Side-chain variation in a minibinder against ribonuclease M5

The starting design is a helical minibinder of 63 residues, modelled with its second and third helices against the target, ribonuclease M5. Every structure and binding outcome described here is computed, and none comes from measurement.

Target sequence: MSVIQKVIVVEGKRDKKRLQEVLTEPVHIICTHGTMGIEKLDAMIEDLYHHKVYIMTDSDKAGRKIRAWFKRHLSEGHHIYIDPKYGEVSNCPLEYLAKVVSRHDFEIKPQFEWKGKSQPYEYQNAFAI

Starting binder sequence: MLRELLENFYAHVENGELDAAKEARDAVIEEAEEDSDRYGDLSDAEVSAILRELFALVERLEQ

The two are predicted to dock like this:
Amino acid sequence: MSVIQKVIVVEGKRDKKRLQEVLTEPVHIICTHGTMGIEKLDAMIEDLYHHKVYIMTDSDKAGRKIRAWFKRHLSEGHHIYIDPKYGEVSNCPLEYLAKVVSRHDFEIKPQFEWKGKSQPYEYQNAFAI
Amino acid sequence: MLRELLENFYAHVENGELDAAKEARDAVIEEAEEDSDRYGDLSDAEVSAILRELFALVERLEQ
Repeated sequence: MSVIQKVIVVEGKRDKKRLQEVLTEPVHIICTHGTMGIEKLDAMIEDLYHHKVYIMTDSDKAGRKIRAWFKRHLSEGHHIYIDPKYGEVSNCPLEYLAKVVSRHDFEIKPQFEWKGKSQPYEYQNAFAI
Repeated sequence: MLRELLENFYAHVENGELDAAKEARDAVIEEAEEDSDRYGDLSDAEVSAILRELFALVERLEQ
């Protein structure tokens, strides 16, 4: 049995590079490369079945179709949603992207921790409870 | 199912429960994407508008 690893699936290389700017190594990031060839997806799914997989595609129609395919073929996959105002993962501000992946238990680089930008609760801490 | 998820989401937003609102938002999105994928009762533009509204509500809560 191979060791269970965390894997992020994104659409393209620009998305992967953007994520690598906020994540600590070694997070395995796989690109679907836009085109959803059945042969590539079938081979990918068999390998991914043994890992903790996070699907982080764009908020547009193409990204939603890729996500729907994963929901049908990898039901144990975890889905990460981004604000549609950014459209693509590669367009997300780094601090936003860091907040999103941090919520899903990914380790982010120290320069992106929100302690340096104040956590949302700290702005309203006196009134949150 | 979707209605219940939305009611839960709005309750968390009204109560100022940011982390719970984010989790509830994602649950709504997941359920809504399944509906829009089936027959397209909603256009892609309508789905996008709903998603933008959900995120905007949480964003206002964050200020």

On helix 2, binder Asp26 and Ile29 rest against target Tyr81, while Asp26 and Glu33 form salt bridges with target Arg103 and Lys71, respectively. On helix 3, binder Phe55 lies along the target stretch from Tyr81 to Pro84. Binder Asp44 pairs with target Lys61 and Arg64, and binder Glu59 with target Lys85. Each design below mutates the best binder so far, called the parent.

(1) Histidine in place of Arg52, on helix 3, should leave binding about the same. Either side chain rests on target Pro84, which may be why the exchange matters little here. The starting design remains the parent.

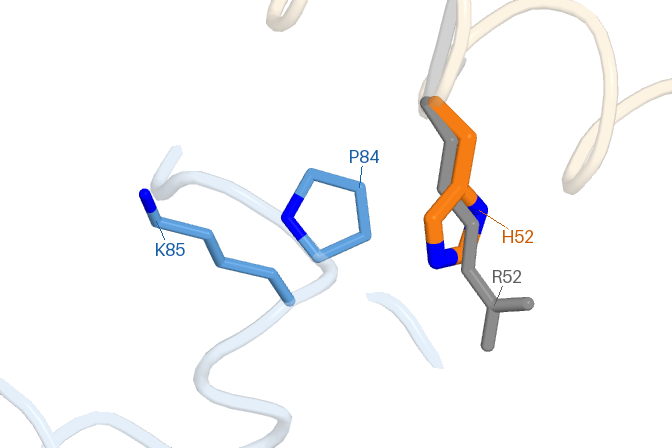
Histidine (orange) in place of binder Arg52 (gray), with target Pro84 and Lys85 (blue). Throughout, dashed lines are the polar contacts of just the one model drawn; the text follows the consensus of the predictions, so the two can differ.

(2) With tyrosine in place of Leu18 and serine in place of Asp44, predicted affinity turns out far lower. No reliable pose emerges. Serine cannot reproduce the aspartate's salt bridges to target Lys61 and Arg64, while Leu18 has no steady target contact, but either mutation could be responsible.

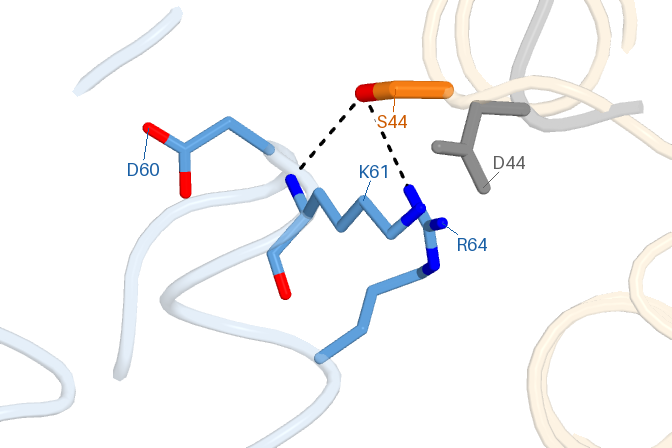
Serine in place of binder Asp44, with target Asp60, Lys61 and Arg64.

(3) When helix 2 takes phenylalanine in place of Glu30 and glutamate in place of Ser36, predicted affinity rises. Position 30 keeps its backbone hydrogen bond to target Lys71 and now also packs against that lysine and target His79. Position 36 makes no steady contact before or after, so the ring is the likelier cause, although its effect is not isolated. Both mutations are carried forward.

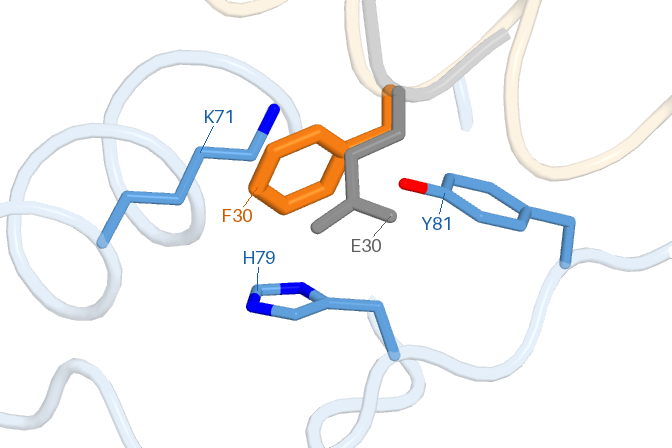
Phenylalanine in place of binder Glu30, with target Lys71, His79 and Tyr81.

(4) Histidine in place of Arg52, in this new background, likely makes a better binder than the parent. It keeps the arginine's contacts with target Pro84 and Lys85 and adds packing and a hydrogen bond to target Asp83. Binder Asp44 also gains a hydrogen bond to the backbone of target Lys61. The mutation, neutral earlier, appears to depend on context and is retained.

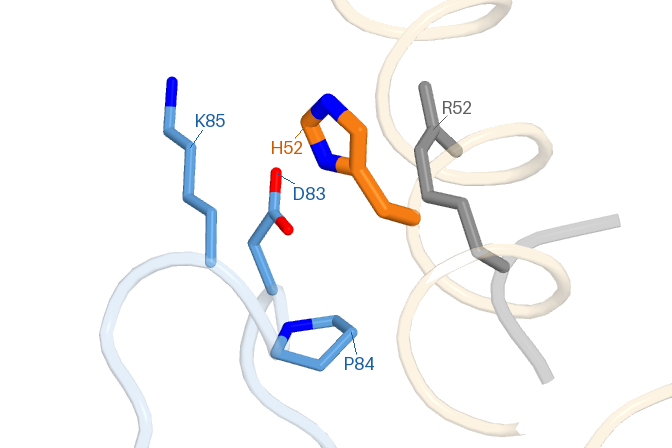
Histidine in place of binder Arg52, with target Asp83, Pro84 and Lys85.

(5) In the variant with aspartate in place of Glu33 and arginine in place of His52, modelled affinity decreases. The shorter acid loses the salt bridge to target Arg67, and the arginine gives up the hydrogen bond to target Asp83. Both losses may contribute, and the parent stands.

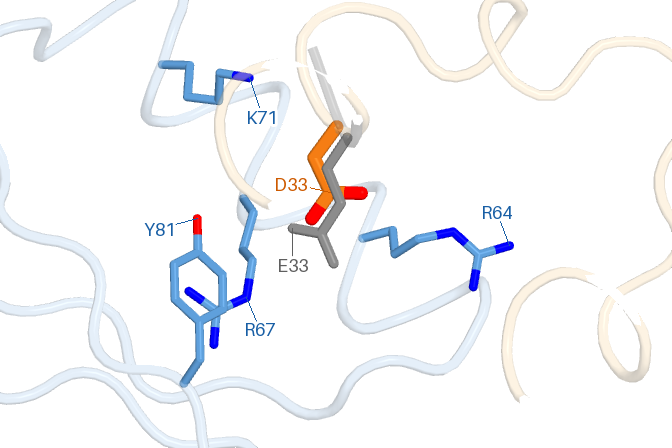
Aspartate in place of binder Glu33, with target Arg64, Arg67, Lys71 and Tyr81.

(6) The next mutation is tyrosine in place of Phe55: predicted binding worsens greatly. The tyrosine forms a hydrogen bond to the backbone of target Ile82, but contact with target Tyr81 disappears. Accommodating the hydroxyl plausibly draws the ring out of its preferred packing.

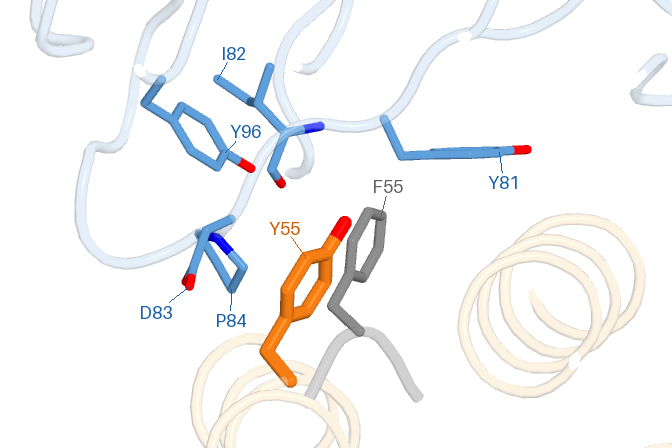
Tyrosine in place of binder Phe55, with target Tyr81 to Pro84 and Tyr96.

(7) Putting leucine in place of Phe30 should make binding much weaker. Leucine touches the same target residues, Lys71 and His79, and keeps the backbone hydrogen bond, so the contacts do not explain the drop. A flat ring may cover this surface better than a branched chain.

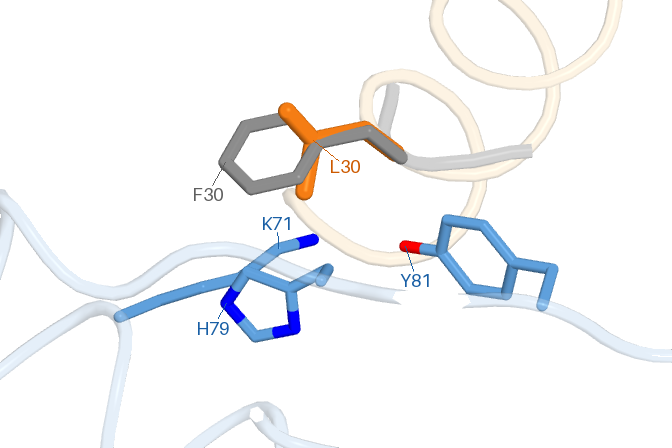
Leucine in place of binder Phe30, with target Lys71, His79 and Tyr81.

(8) With tyrosine in place of Val13 and leucine in place of Gln63, computed affinity proves far lower. The model cannot place this binder with confidence. Neither original residue, on helix 1 or at the chain's end, steadily touches the target, so the cause is unclear.

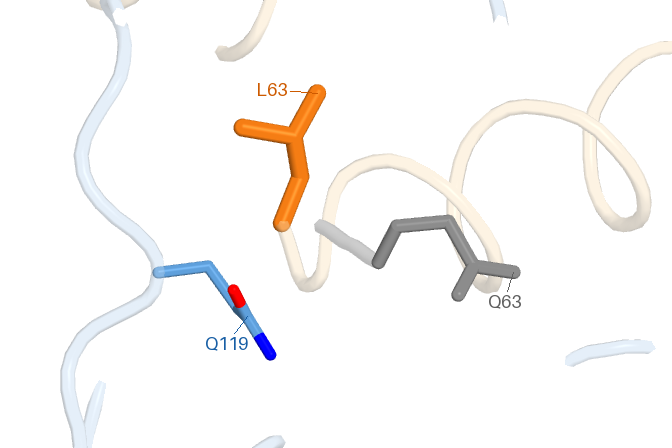
Leucine in place of binder Gln63, overlaid on the parent's pose, with target Gln119.

(9) When helix 3 carries tryptophan in place of Ser48, expected affinity falls. Like serine, tryptophan touches target Pro84, and it adds a hydrogen bond to that residue's backbone. However, binder His52 and Asp44 lose their hydrogen bonds to target Asp83 and Lys61, suggesting that the bulky indole unsettles its neighbours.

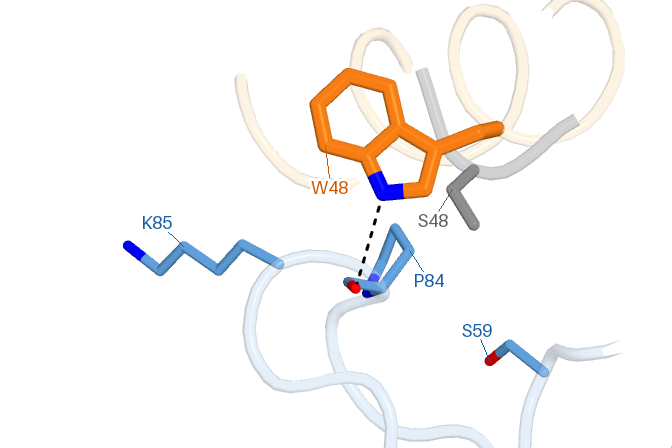
Tryptophan in place of binder Ser48, with target Ser59, Pro84 and Lys85.

(10) Lysine in place of Phe55 likely gives a far poorer binder than the parent. No dependable pose is found. A flexible, charged chain is presumably a poor substitute for a ring lying along target Tyr81 to Pro84.

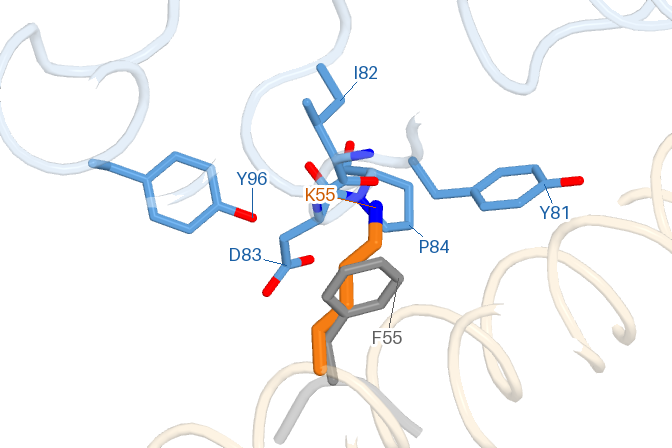
Lysine in place of binder Phe55, overlaid on the parent's pose, with target Tyr81 to Pro84 and Tyr96.

(11) For the variant with leucine in place of Phe55, predicted affinity decreases sharply. Of the ring's target contacts, leucine keeps only Tyr81. The binder shifts, and its Asp26 loses the salt bridge to target Arg103. Hydrophobicity alone seems insufficient at this position.

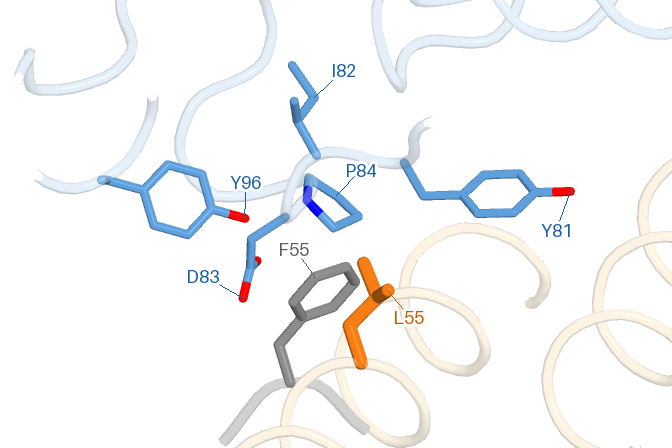
Leucine in place of binder Phe55, with target Tyr81 to Pro84 and Tyr96.

(12) Here the mutation is lysine in place of Arg25, on helix 2: predicted binding improves greatly. Both residues put a positive charge near target Arg103, so the local contact does not explain the gain. Elsewhere, binder Lys22 gains a backbone hydrogen bond to that arginine, and binder Glu33 and Glu36 gain salt bridges to target Lys71 and Arg64, although binder Asp44 loses its hydrogen bond to target Lys61. The slimmer lysine may let helix 2 settle more favourably. This design becomes the parent.

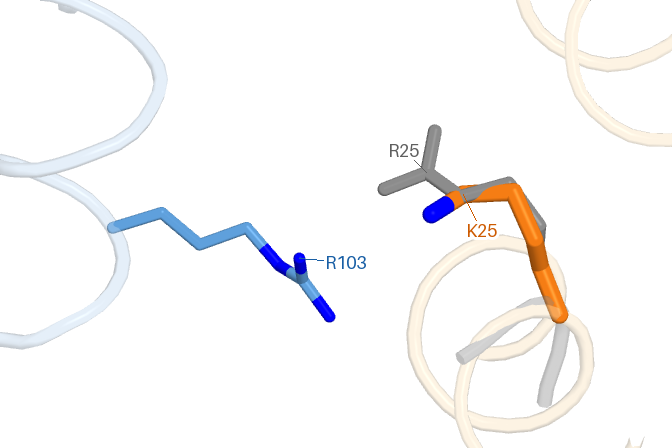
Lysine in place of binder Arg25, with target Arg103.

(13) Introducing tryptophan in place of Val47 and aspartate in place of Glu59 should make binding far weaker. Tryptophan keeps the valine's contact with target Arg64 and reaches target Ser59. The shorter acid loses the salt bridge to target Lys85 yet stays near the like charge of target Asp83. Crowding, uncompensated repulsion or both could account for the result.

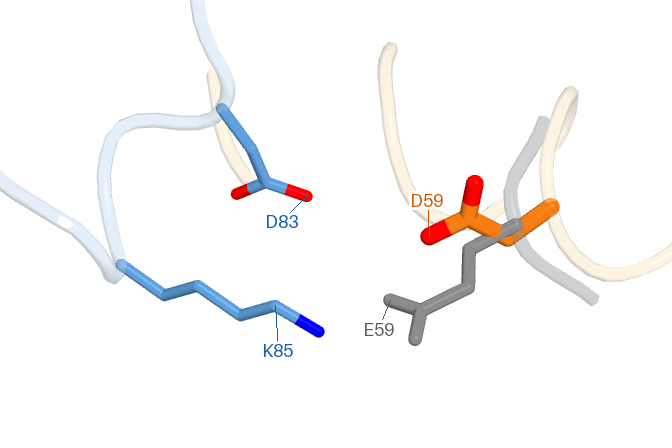
Aspartate in place of binder Glu59, with target Asp83 and Lys85.

(14) With aspartate in place of Leu51, on helix 3, modelled affinity comes out far lower. Both residues touch target Pro84, but holding a carboxylate against that nonpolar ring probably carries a desolvation cost. The salt bridge from binder Glu36 to target Arg64 also disappears.

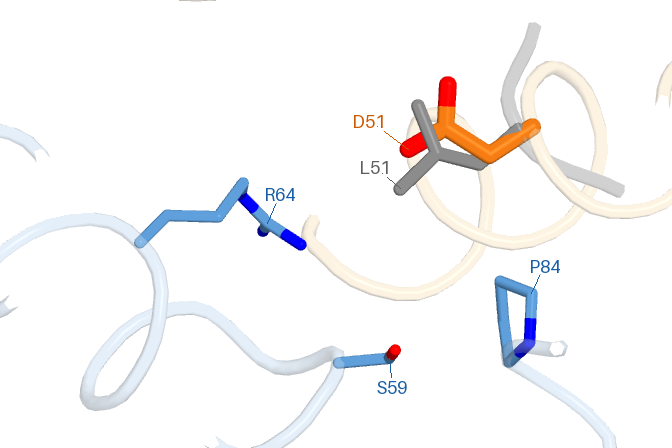
Aspartate in place of binder Leu51, with target Ser59, Arg64 and Pro84.

(15) When the binder has leucine in place of Ile29 and tyrosine in place of Phe30, predicted affinity falls steeply. Position 29 still meets target Tyr81, and position 30 still meets target Lys71 and His79. These unchanged contacts offer no explanation, and the effects of the altered branching and the added hydroxyl cannot be separated.

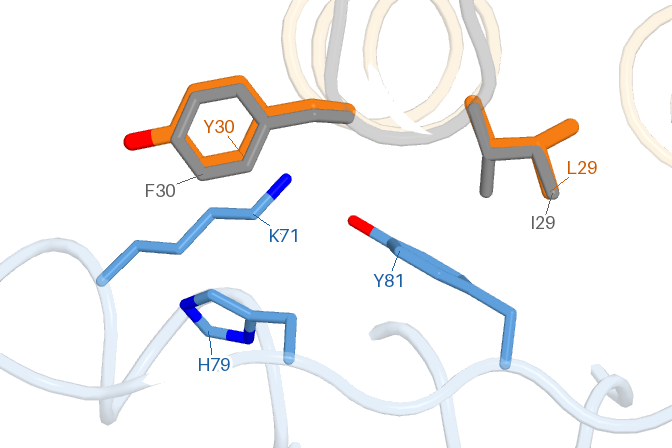
Leucine in place of binder Ile29 and tyrosine in place of binder Phe30, with target Lys71, His79 and Tyr81.

(16) Aspartate in place of Phe30, with leucine in place of Asp37, likely yields a much poorer binder than the parent. Its placement is uncertain. Aspartate lacks the ring that covers target Lys71 and His79, and leucine cannot replace the salt bridge from binder Asp37 to target Arg72, so both may be costly.

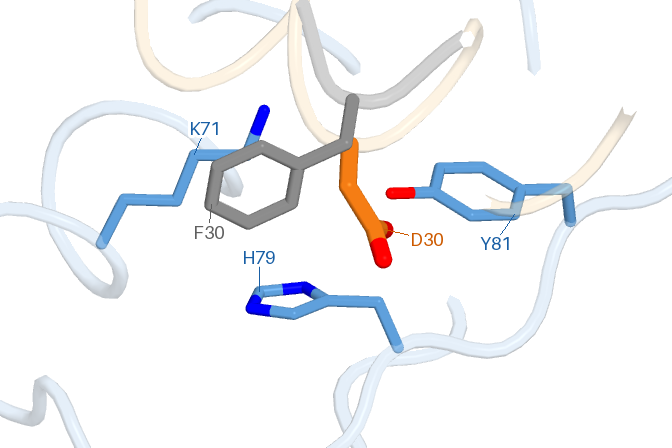
Aspartate in place of binder Phe30, overlaid on the parent's pose, with target Lys71, His79 and Tyr81.

The best binder overall is design 12, which has a confidently modelled interface and is predicted to bind far better than the start. It carries lysine in place of Arg25, phenylalanine in place of Glu30, glutamate in place of Ser36 and histidine in place of Arg52.

Final binder sequence: MLRELLENFYAHVENGELDAAKEAKDAVIFEAEEDEDRYGDLSDAEVSAILHELFALVERLEQ

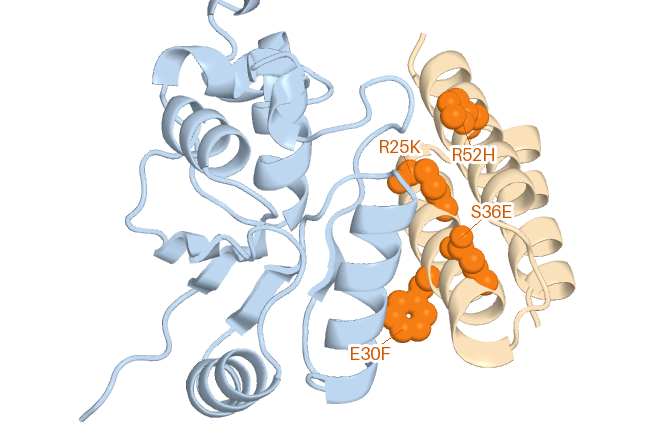
The final complex, with the target pale blue, the binder pale orange and side chains that differ from the start as orange spheres.

Against this target, the predictions favour nonpolar packing along the strand and loop from His79 to Pro84. Binder position 55 prefers phenylalanine to tyrosine, leucine or lysine, and position 30 also does best with phenylalanine, though only leucine is compared with it in isolation. Binder Ile29 and Leu51 complete this surface against target Tyr81 and Pro84.

Around it, the favoured design meets the target's lysines and arginines with acids, including binder Asp26, Glu33, Glu36, Asp37, Asp44 and Glu59, whose individual contributions remain untested. Lysine is preferred to arginine at binder position 25, as is histidine at 52 once Phe30 and Glu36 are present. The predictions disfavour aspartate at 51, lysine at 55 and tryptophan at 48. More tentatively, since the evidence comes from paired mutations, they also disfavour added bulk at 47 and shortening or removing the acids that form salt bridges.